# Mutating a minibinder against a Streptomyces acetyltransferase

The starting design was a 69-residue minibinder, with two helices and a short tail lying against a GCN5-related N-acetyltransferase from Streptomyces.

Target: MIGGMANSPISAPTPRAASVATERLLLRPVRQADVPAITRLWTDPQVRHHLGGPVAEQVVRIRQRRVVGAPGVHAVVRAADGVLLGIVTVEPEAREGETEVSYQFLPEHWGHGYAREAVAAVVEATLAGTPSVVALTQEANHRSRRLLEAVGMTHVSSFVEYDAHQVLYRRSR

Starting design: MKLLTRKQKFNIELKLLKEFIKKQEEEAEEEFIEAGVSPEEREKLMEEVREEHEDVIKEFADLYKRPLT

Structure prediction before any mutation:
């Protein structure tokens, strides 16, 4: 058990931590069994190509201990077979005081619309409780940009940081 | 249960990272001593370890500013 998480290991989810289902997906809190697959999101060069590269080992170890049951982190699971596909994360007051959504999916699961389906559900849920949601991605990350547009987000600003053009997307209620 | 802000998550993880790195440095120095590394060579090796860890902290801070998606 990674310490510091607020979830009970033996109880049913609380109402606030309840799972959300879509056509093909179950979005739920992260469980210990998910950690190996989620670790790949932090270390896989394909996943990290537009995210600054693989995360340092020491940081991976810290995150492994904190991710189980972490508030705002949704494990995205395929309902048909229970396979973990990726994560979608919601962070309040992330950029300029706005709530940010982010996501990372394992490369073997790209190309099936899973990320779009999961992110759409999370964006809808987030906007029920906050007036807007943002996402940040690199200009060159065309897959991410198409997804953000597909879930109704609009490109609202651009800037250069970390030797790359960044683009900010927003959707408002 | 309350969601943490980006700043709150950064501060928590930074504290944990610094504590973890400090422990790694203490263990590395003890291992050099146990291996019989001379004090002069040990200081040089420890300088290299500390420099690597400074880079880790810098990269960590950058993670909180970079796109996550």
């Amino acid at each position: 058990m990674i310490g510091g998480m607020a979830n009970s290991p033996i109880s049913a989810p609380t109402p606030r931590a309840a799972s959300v289902a879509t056509e093909r997906l179950l979005l739920r809190p992260v469980r210990q069994a998910d950690v190996p697959a989620i670790t790949r999101l932090w270390t896989d060069p394909q996943v990290r190509h537009h995210l600054g590269g693989p995360v340092a080992e020491q940081v991976v170890r810290i995150r492994q201990r904190r991710v189980v049951g972490a508030p705002g982190v949704h494990a995205v699971v395929r309902a048909a077979d229970g396979v973990l596909l990726g994560i979608v994360t919601v962070e309040p007051e992330a950029r300029e005081g706005e709530t940010e959504v982010s996501y990372q999916f394992l490369p073997e699961h790209w190309g099936h619309g899973y990320a779009r389906e999961a992110v759409a559900a999370v964006v809808e849920a987030t906007l029920a409780g906050t007036p807007s949601v943002v996402a940040l991605t690199q200009e060159a990350n065309h897959r991410s940009r198409r997804l953000l547009e597909a879930v109704g987000m609009t490109h609202v600003s651009s800037f250069v940081e970390y030797d790359a053009h960044q683009v900010l997307y927003r959707r408002s209620r | 249960m309350k969601l943490l802000t980006r700043k709150q998550k950064f501060n928590i993880e930074l504290k944990l990272l610094k504590e973890f790195i400090k422990k790694q440095e203490e263990e590395a120095e003890e291992e050099f001593i146990e291996a019989g590394v001379s004090p002069e060579e040990r200081e040089k090796l420890m300088e290299e370890v500390r420099e690597e860890h400074e880079d880790v902290i810098k990269e960590f801070a950058d993670l909180y500013k970079r796109p996550l998606t």

All structures and mutation effects here came from computer predictions, and none was measured.

On the binder's first helix, Arg6 and Lys9 formed salt bridges with target Glu91, while Glu13, Leu16, Leu17, Phe20 and Gln24 lined the target helix spanning Gln58 to Arg66. The second helix covered target Val55, Ala56 and Val59 and reached target Tyr162. The tail, ending in Pro67, Leu68 and Thr69, lay against the target strands carrying Tyr103 and Thr137. This was the first working design, the baseline for comparison until another replaced it. Residues below are the binder's unless assigned to the target.

## Phe20→Thr, Gln24→Asn and Lys65→Gln

This design was predicted to bind much more weakly. Phe20 had rested on target Gln58 and Arg61, Gln24 had hydrogen-bonded to that same glutamine, and Lys65 had leaned on target Tyr162. Shorter side chains at 20 and 24 may have fallen short of the target helix, but no reliable binding pose emerged to check this.

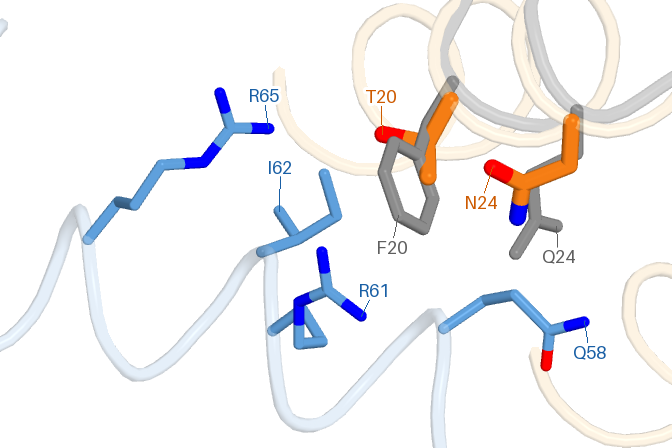
Gln24→Asn and Phe20→Thr overlaid on the working design's pose near target Gln58 and Arg61, with old side chains gray, new ones orange and target residues blue. Throughout, dashed lines are the polar contacts of just the one model drawn; the text follows the consensus of the predictions, so the two can differ.

## Met1→Gln and Lys65→Met

Predicted binding became far weaker with this pair. Met1 had touched target Pro71, while Lys65 had met target Tyr162 and made a backbone hydrogen bond to target Arg95. Methionine could in principle do what the lysine did, and with the new placement uncertain, the contacts offered no clear explanation.

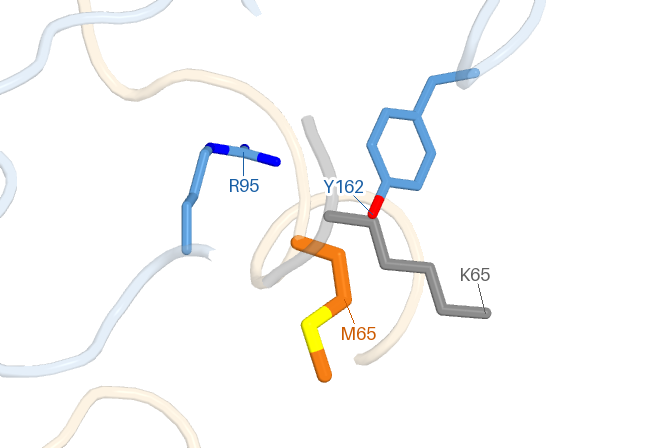
Lys65→Met beside target Arg95 and Tyr162.

## Leu4→Met and Thr5→Phe

These mutations gave a design expected to bind much more weakly. Leu4 had only grazed the target, whereas Thr5 had sat against target Glu93. A large aromatic ring may be a poor neighbor for that acidic loop, although the binder could not be placed with confidence.

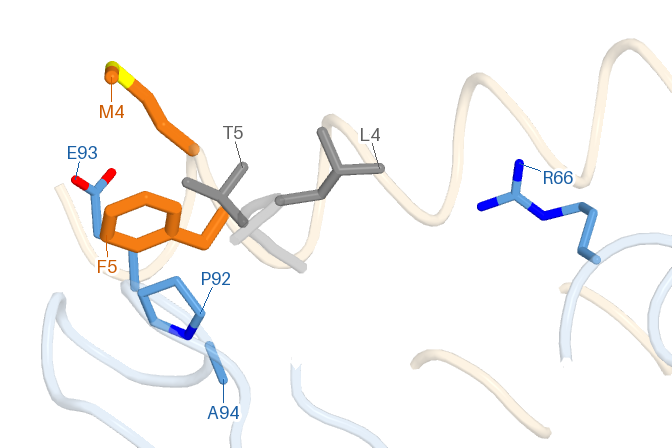
Thr5→Phe and Leu4→Met superimposed on the working design's pose, near target Pro92 and Glu93.

## Leu3→Ala and Leu17→Met

Modelled binding weakened sharply, leaving no dependable pose. Leu3 had nestled against target Pro71 and Pro92, and Leu17 against target Gln58 and Val59. Alanine would offer the prolines less hydrophobic surface, and flexible methionine might fit the helix less snugly. Either could account for the loss.

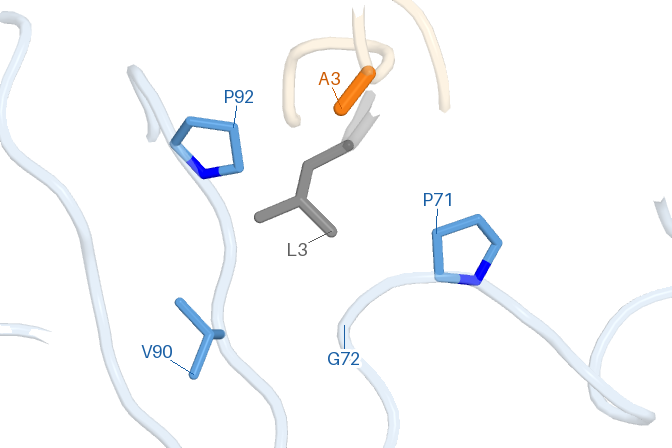
Leu3→Ala overlaid on the working design's pose, near target Pro71 and Pro92.

## Gln24→Glu and Thr69→Asn

This pair was predicted to bind more weakly. Glu24 kept the hydrogen bond to target Gln58 but no longer packed against it. Asn69 retained threonine's bond to the backbone of target Tyr103 and added bonds to target Val101 and Leu136, while losing the one to target Ser144.

Nearby, Lys65 and Arg66 lost their backbone bonds to target Arg95. The gains at the tip may have come at the expense of the tail's overall fit.

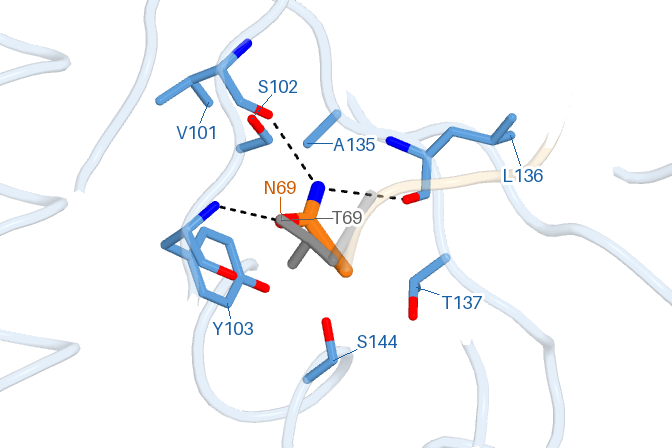
Thr69→Asn among target Val101, Tyr103, Leu136, Thr137 and Ser144.

## Met1→Tyr, Pro67→Met and Leu68→His

Much weaker binding was predicted for this combination. Besides Met1's contact with target Pro71, it altered the tail, where Pro67 had fitted against target Leu136, Thr137 and Gln166, and Leu68 against target Ser102. Proline restricts the backbone, so its removal may have loosened the tail, though the new arrangement was unresolved.

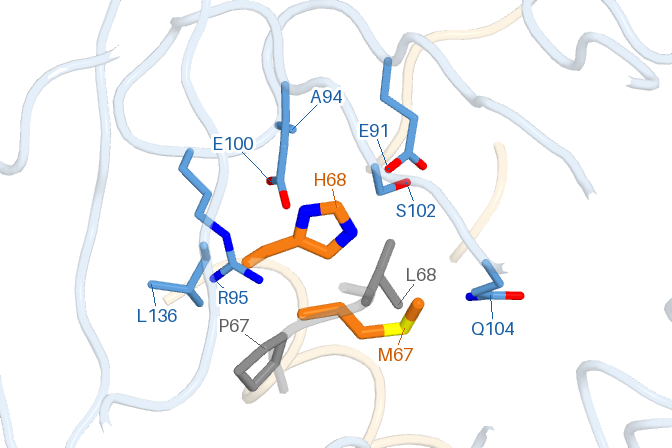
Pro67→Met and Leu68→His mapped onto the working design's pose, near target Ser102, Gln104 and Leu136.

## Lys9→Asn, Glu13→Lys and Asp62→Val

The resulting design was computed to bind far more weakly and had no convincing pose. Lys9 had paired with target Glu91, Glu13 with target Arg63 and Arg66, and Asp62 had touched target Tyr162. Neutralizing position 9 and putting a positive charge beside the arginines probably spoiled the charge match.

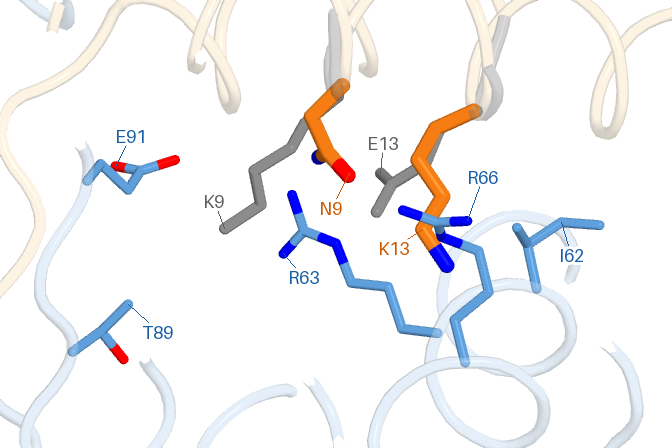
Glu13→Lys and Lys9→Asn overlaid on the working design's pose, near target Arg63, Arg66 and Glu91.

## Thr5→Arg, Leu16→Ile and Leu68→Glu

Together, these mutations greatly weakened predicted binding. Thr5 had contacted target Glu93, Leu16 target Ile62 and Arg66, and Leu68 target Ser102. Isoleucine branches closer to the backbone than leucine, and glutamate puts a charge in place of a hydrophobic contact. Without a trustworthy pose, these remained only possible causes.

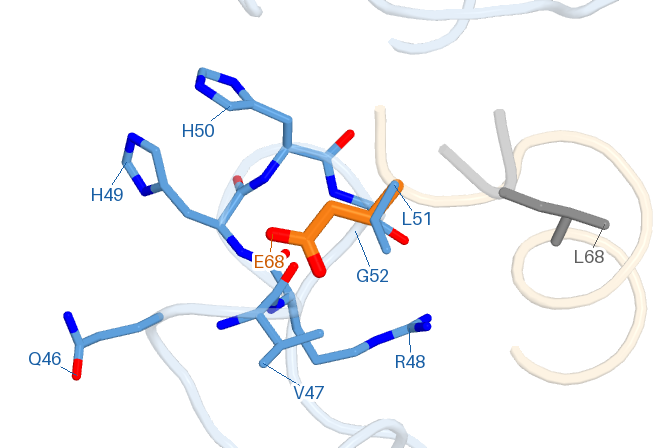
Leu68→Glu with the design superimposed on the earlier pose, shown with target Arg48, Leu51 and Gly52.

## Phe20→Tyr and Leu68→Arg

This design was predicted to bind more tightly. Tyr20 lay against target Gln58 and Arg61, as phenylalanine had. Arg68 kept the backbone hydrogen bond to target Gln104 and traded leucine's contact with target Ser102 for a salt bridge to target Glu91.

That bridge plausibly outweighed the nearby positive charge of target Arg63 and a lost backbone bond between binder Arg66 and target Arg95, although neither mutation was tested alone. Both were carried into the new working design.

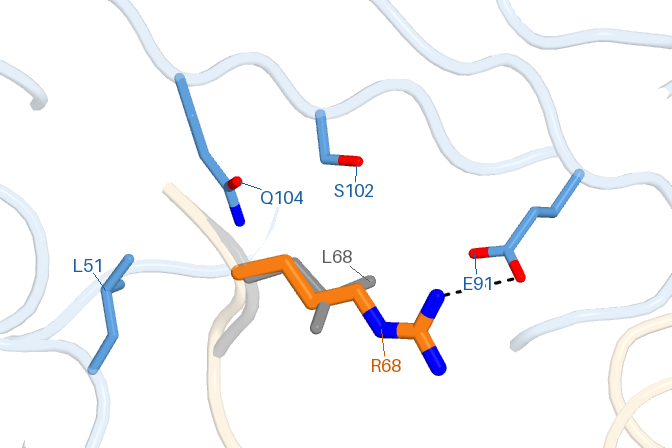
Leu68→Arg with target Glu91, Ser102 and Gln104.

## Met1→Ser, Asp55→Lys and Phe60→Leu

Tighter binding was predicted for this trio. Ser1 gave up methionine's contact with target Pro71, position 55 had no lasting contact before or after, and Leu60 took over phenylalanine's place on target Val59. Elsewhere, Asp62 gained a hydrogen bond to target Tyr162, and Glu13 settled against target Arg63 while losing its bridge to target Arg66.

These mixed changes singled out no cause. All three mutations joined the working design.

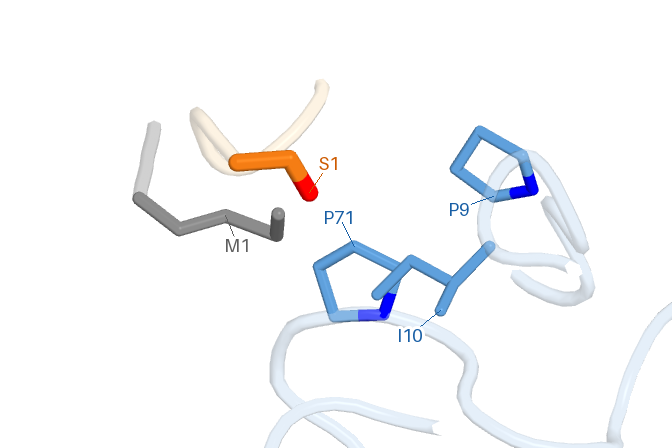
Met1→Ser near target Pro9, Ile10 and Pro71.

## Thr5→Phe, Arg68→Ile and Thr69→Ile

Against the updated working design, this one was expected to bind much more weakly. Phe5 shifted from target Glu93 to target Glu91 and Pro92. Ile68 lost the salt bridge to target Glu91, and Ile69 reached target Leu148 but lost hydrogen bonds to target Tyr103 and Asn141. The added nonpolar contact apparently could not replace the polar interactions.

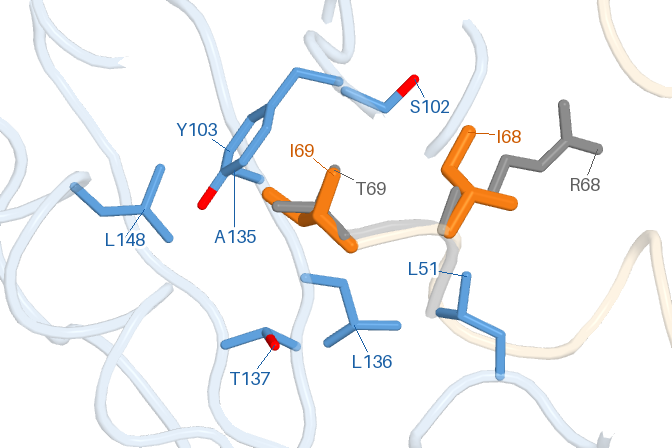
Thr69→Ile and Arg68→Ile among target Ser102, Tyr103, Thr137 and Leu148.

## Leu4→Lys and Leu17→Phe

Predicted binding was far weaker after these mutations. Leu4 had merely brushed target Pro92, but Leu17 had been tucked against target Gln58, Val59 and Ile62. A rigid ring may have crowded that spot, though the modelled complex was too uncertain to tell.

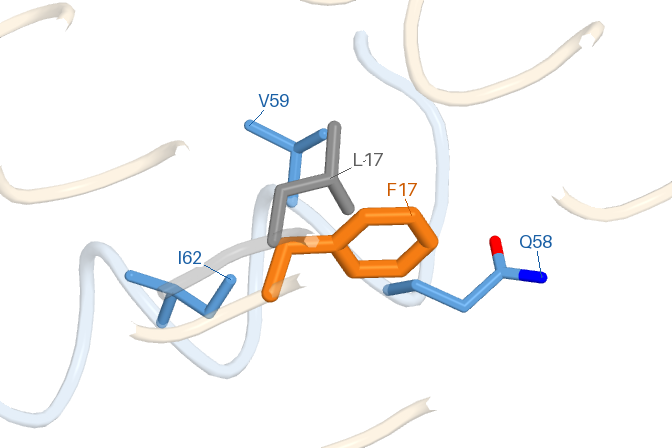
Leu17→Phe beside target Gln58, Val59 and Ile62.

## Ile12→Val, Glu13→Ser and His53→Asp

This combination was modelled as binding much more weakly, with no well-defined placement. Ile12 and His53 had been at the margin of the interface, whereas Glu13 had formed a salt bridge with target Arg63. Serine has neither glutamate's reach nor its charge, making it the likeliest suspect.

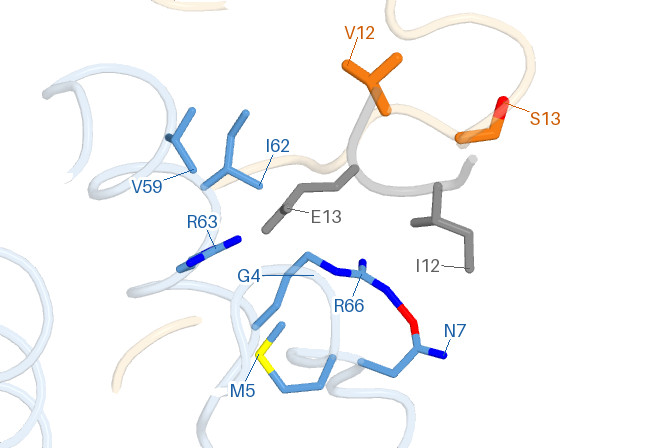
Glu13→Ser and Ile12→Val overlaid on the working design's pose, near target Ile62, Arg63 and Arg66.

## Tyr20→Thr, Tyr64→Ile and Pro67→Val

The prediction here was for much weaker binding. Tyr20 had rested on target Gln58 and Pro67 on target Leu136, Thr137 and Gln166, while Tyr64 had only skimmed target Arg63. No pose was credible, but the result echoed earlier designs that removed the ring at 20 or the proline at 67.

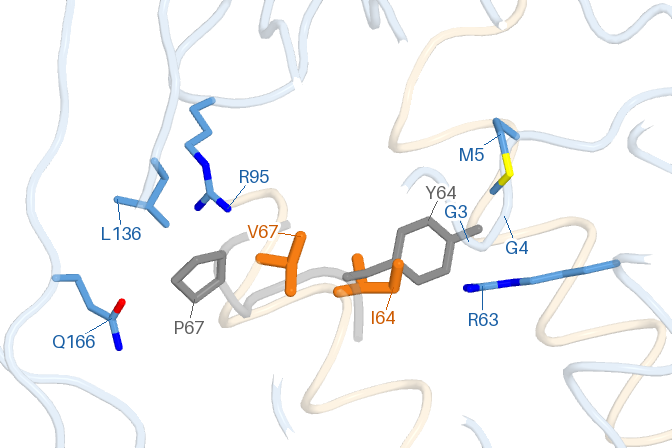
Pro67→Val and Tyr64→Ile mapped onto the working design's pose, near target Arg63, Leu136 and Gln166.

## Lys9→Glu and Arg68→Lys

This pair was predicted to bind far more weakly, and its position on the target was unclear. Both original side chains had formed salt bridges with target Glu91. Glu9 would probably repel that residue, so the result said little about whether lysine alone could replace Arg68.

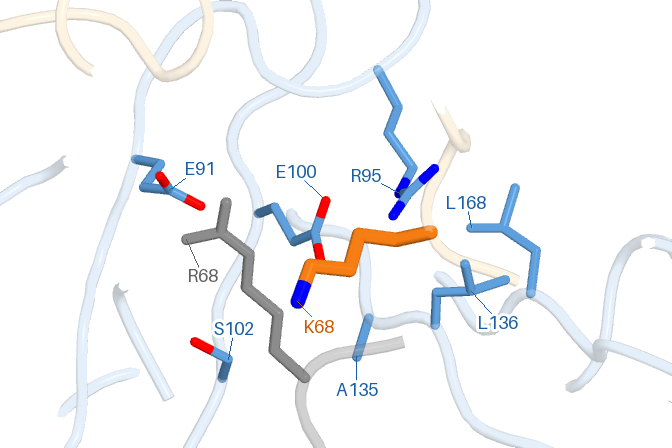
Arg68→Lys superimposed on the working design's pose, near target Glu91, Glu100 and Ser102.

## Leu16→Phe and Arg68→Trp

Computed binding became much weaker with these aromatic residues. Phe16 kept leucine's contacts with target Ile62 and Arg66. Trp68 lay against target Ser102 but lost both the bridge to target Glu91 and the backbone bond to target Gln104. Arg6 also lost its bridge to target Glu100, so a thinner polar network was a plausible cause.

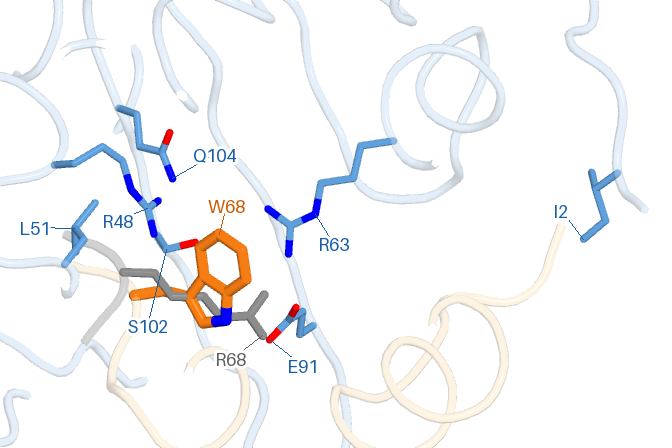
Arg68→Trp with target Glu91, Ser102 and Gln104.

## Thr5→Arg and Leu17→Pro

This design was expected to bind far more weakly and could not be positioned reliably. Thr5 had touched target Glu93, and Leu17 had fitted against target Gln58, Val59 and Ile62. Proline lacks the backbone hydrogen that helices rely on, so it may have distorted the first helix.

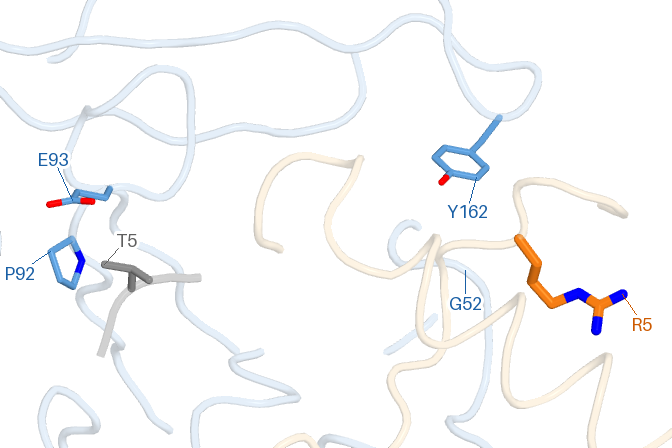
Thr5→Arg overlaid on the working design's pose, near target Pro92 and Glu93.

## Lys9→Arg, Leu60→Tyr and Thr69→Val

These mutations made predicted binding much weaker. Arg9 still paired with target Glu91, and Tyr60 still covered target Val59. Valine resembles threonine in shape but lacks its hydroxyl, and the bond to the backbone of target Tyr103 disappeared. Glu13's bridge to target Arg63 and Asp62's bond to target Tyr162 also went, so several losses may have contributed.

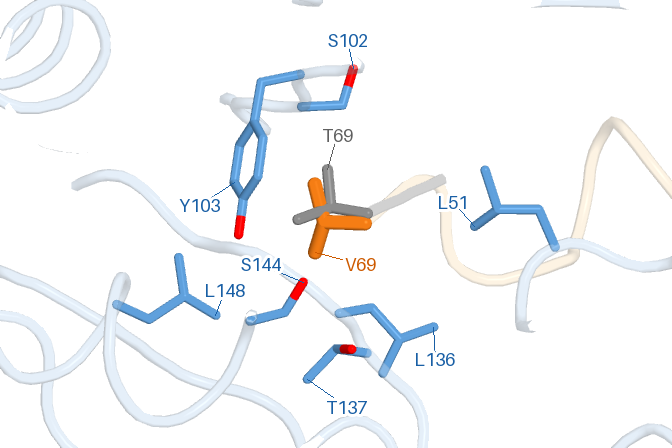
Thr69→Val among target Ser102, Tyr103 and Thr137.

## The final design

The best design carried Met1→Ser, Phe20→Tyr, Asp55→Lys, Phe60→Leu and Leu68→Arg. It was predicted to bind much more tightly than the start, with a confidently modelled interface.

Final sequence: SKLLTRKQKFNIELKLLKEYIKKQEEEAEEEFIEAGVSPEEREKLMEEVREEHEKVIKELADLYKRPRT

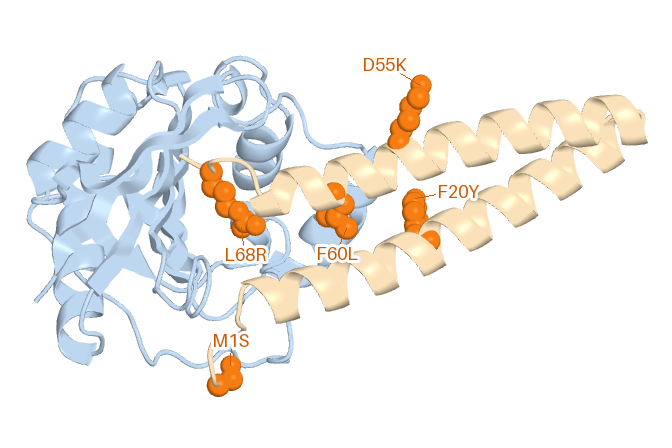
The final complex, with the target pale blue, the binder pale orange and side chains that differ from the start as orange spheres.

## What this target wants from a binder

Because mutations always came in groups, preferences at single positions are inferences. The predictions favored matched charges: Arg6, Lys9 and Arg68 around target Glu91, and Glu13 facing target Arg63.

Along the target helix, they favored leucines at 16, 17 and 60, with an aromatic ring at 20 and a hydrogen-bonding Gln24 beside target Gln58. At the target's loops, the best design kept hydrophobic Leu3 on the prolines, small Thr5 by target Glu93, and Asp62 and Lys65 against target Tyr162. In the tail, the favored residues were a rigid Pro67 and a Thr69 whose hydroxyl could reach the backbone of target Tyr103.

The predictions argued against removing or reversing the charges at 9 and 13, placing a ring or proline at 17, adding bulk at 5, replacing Pro67, or exchanging the polar side chains of Arg68 and Thr69 for hydrophobic ones.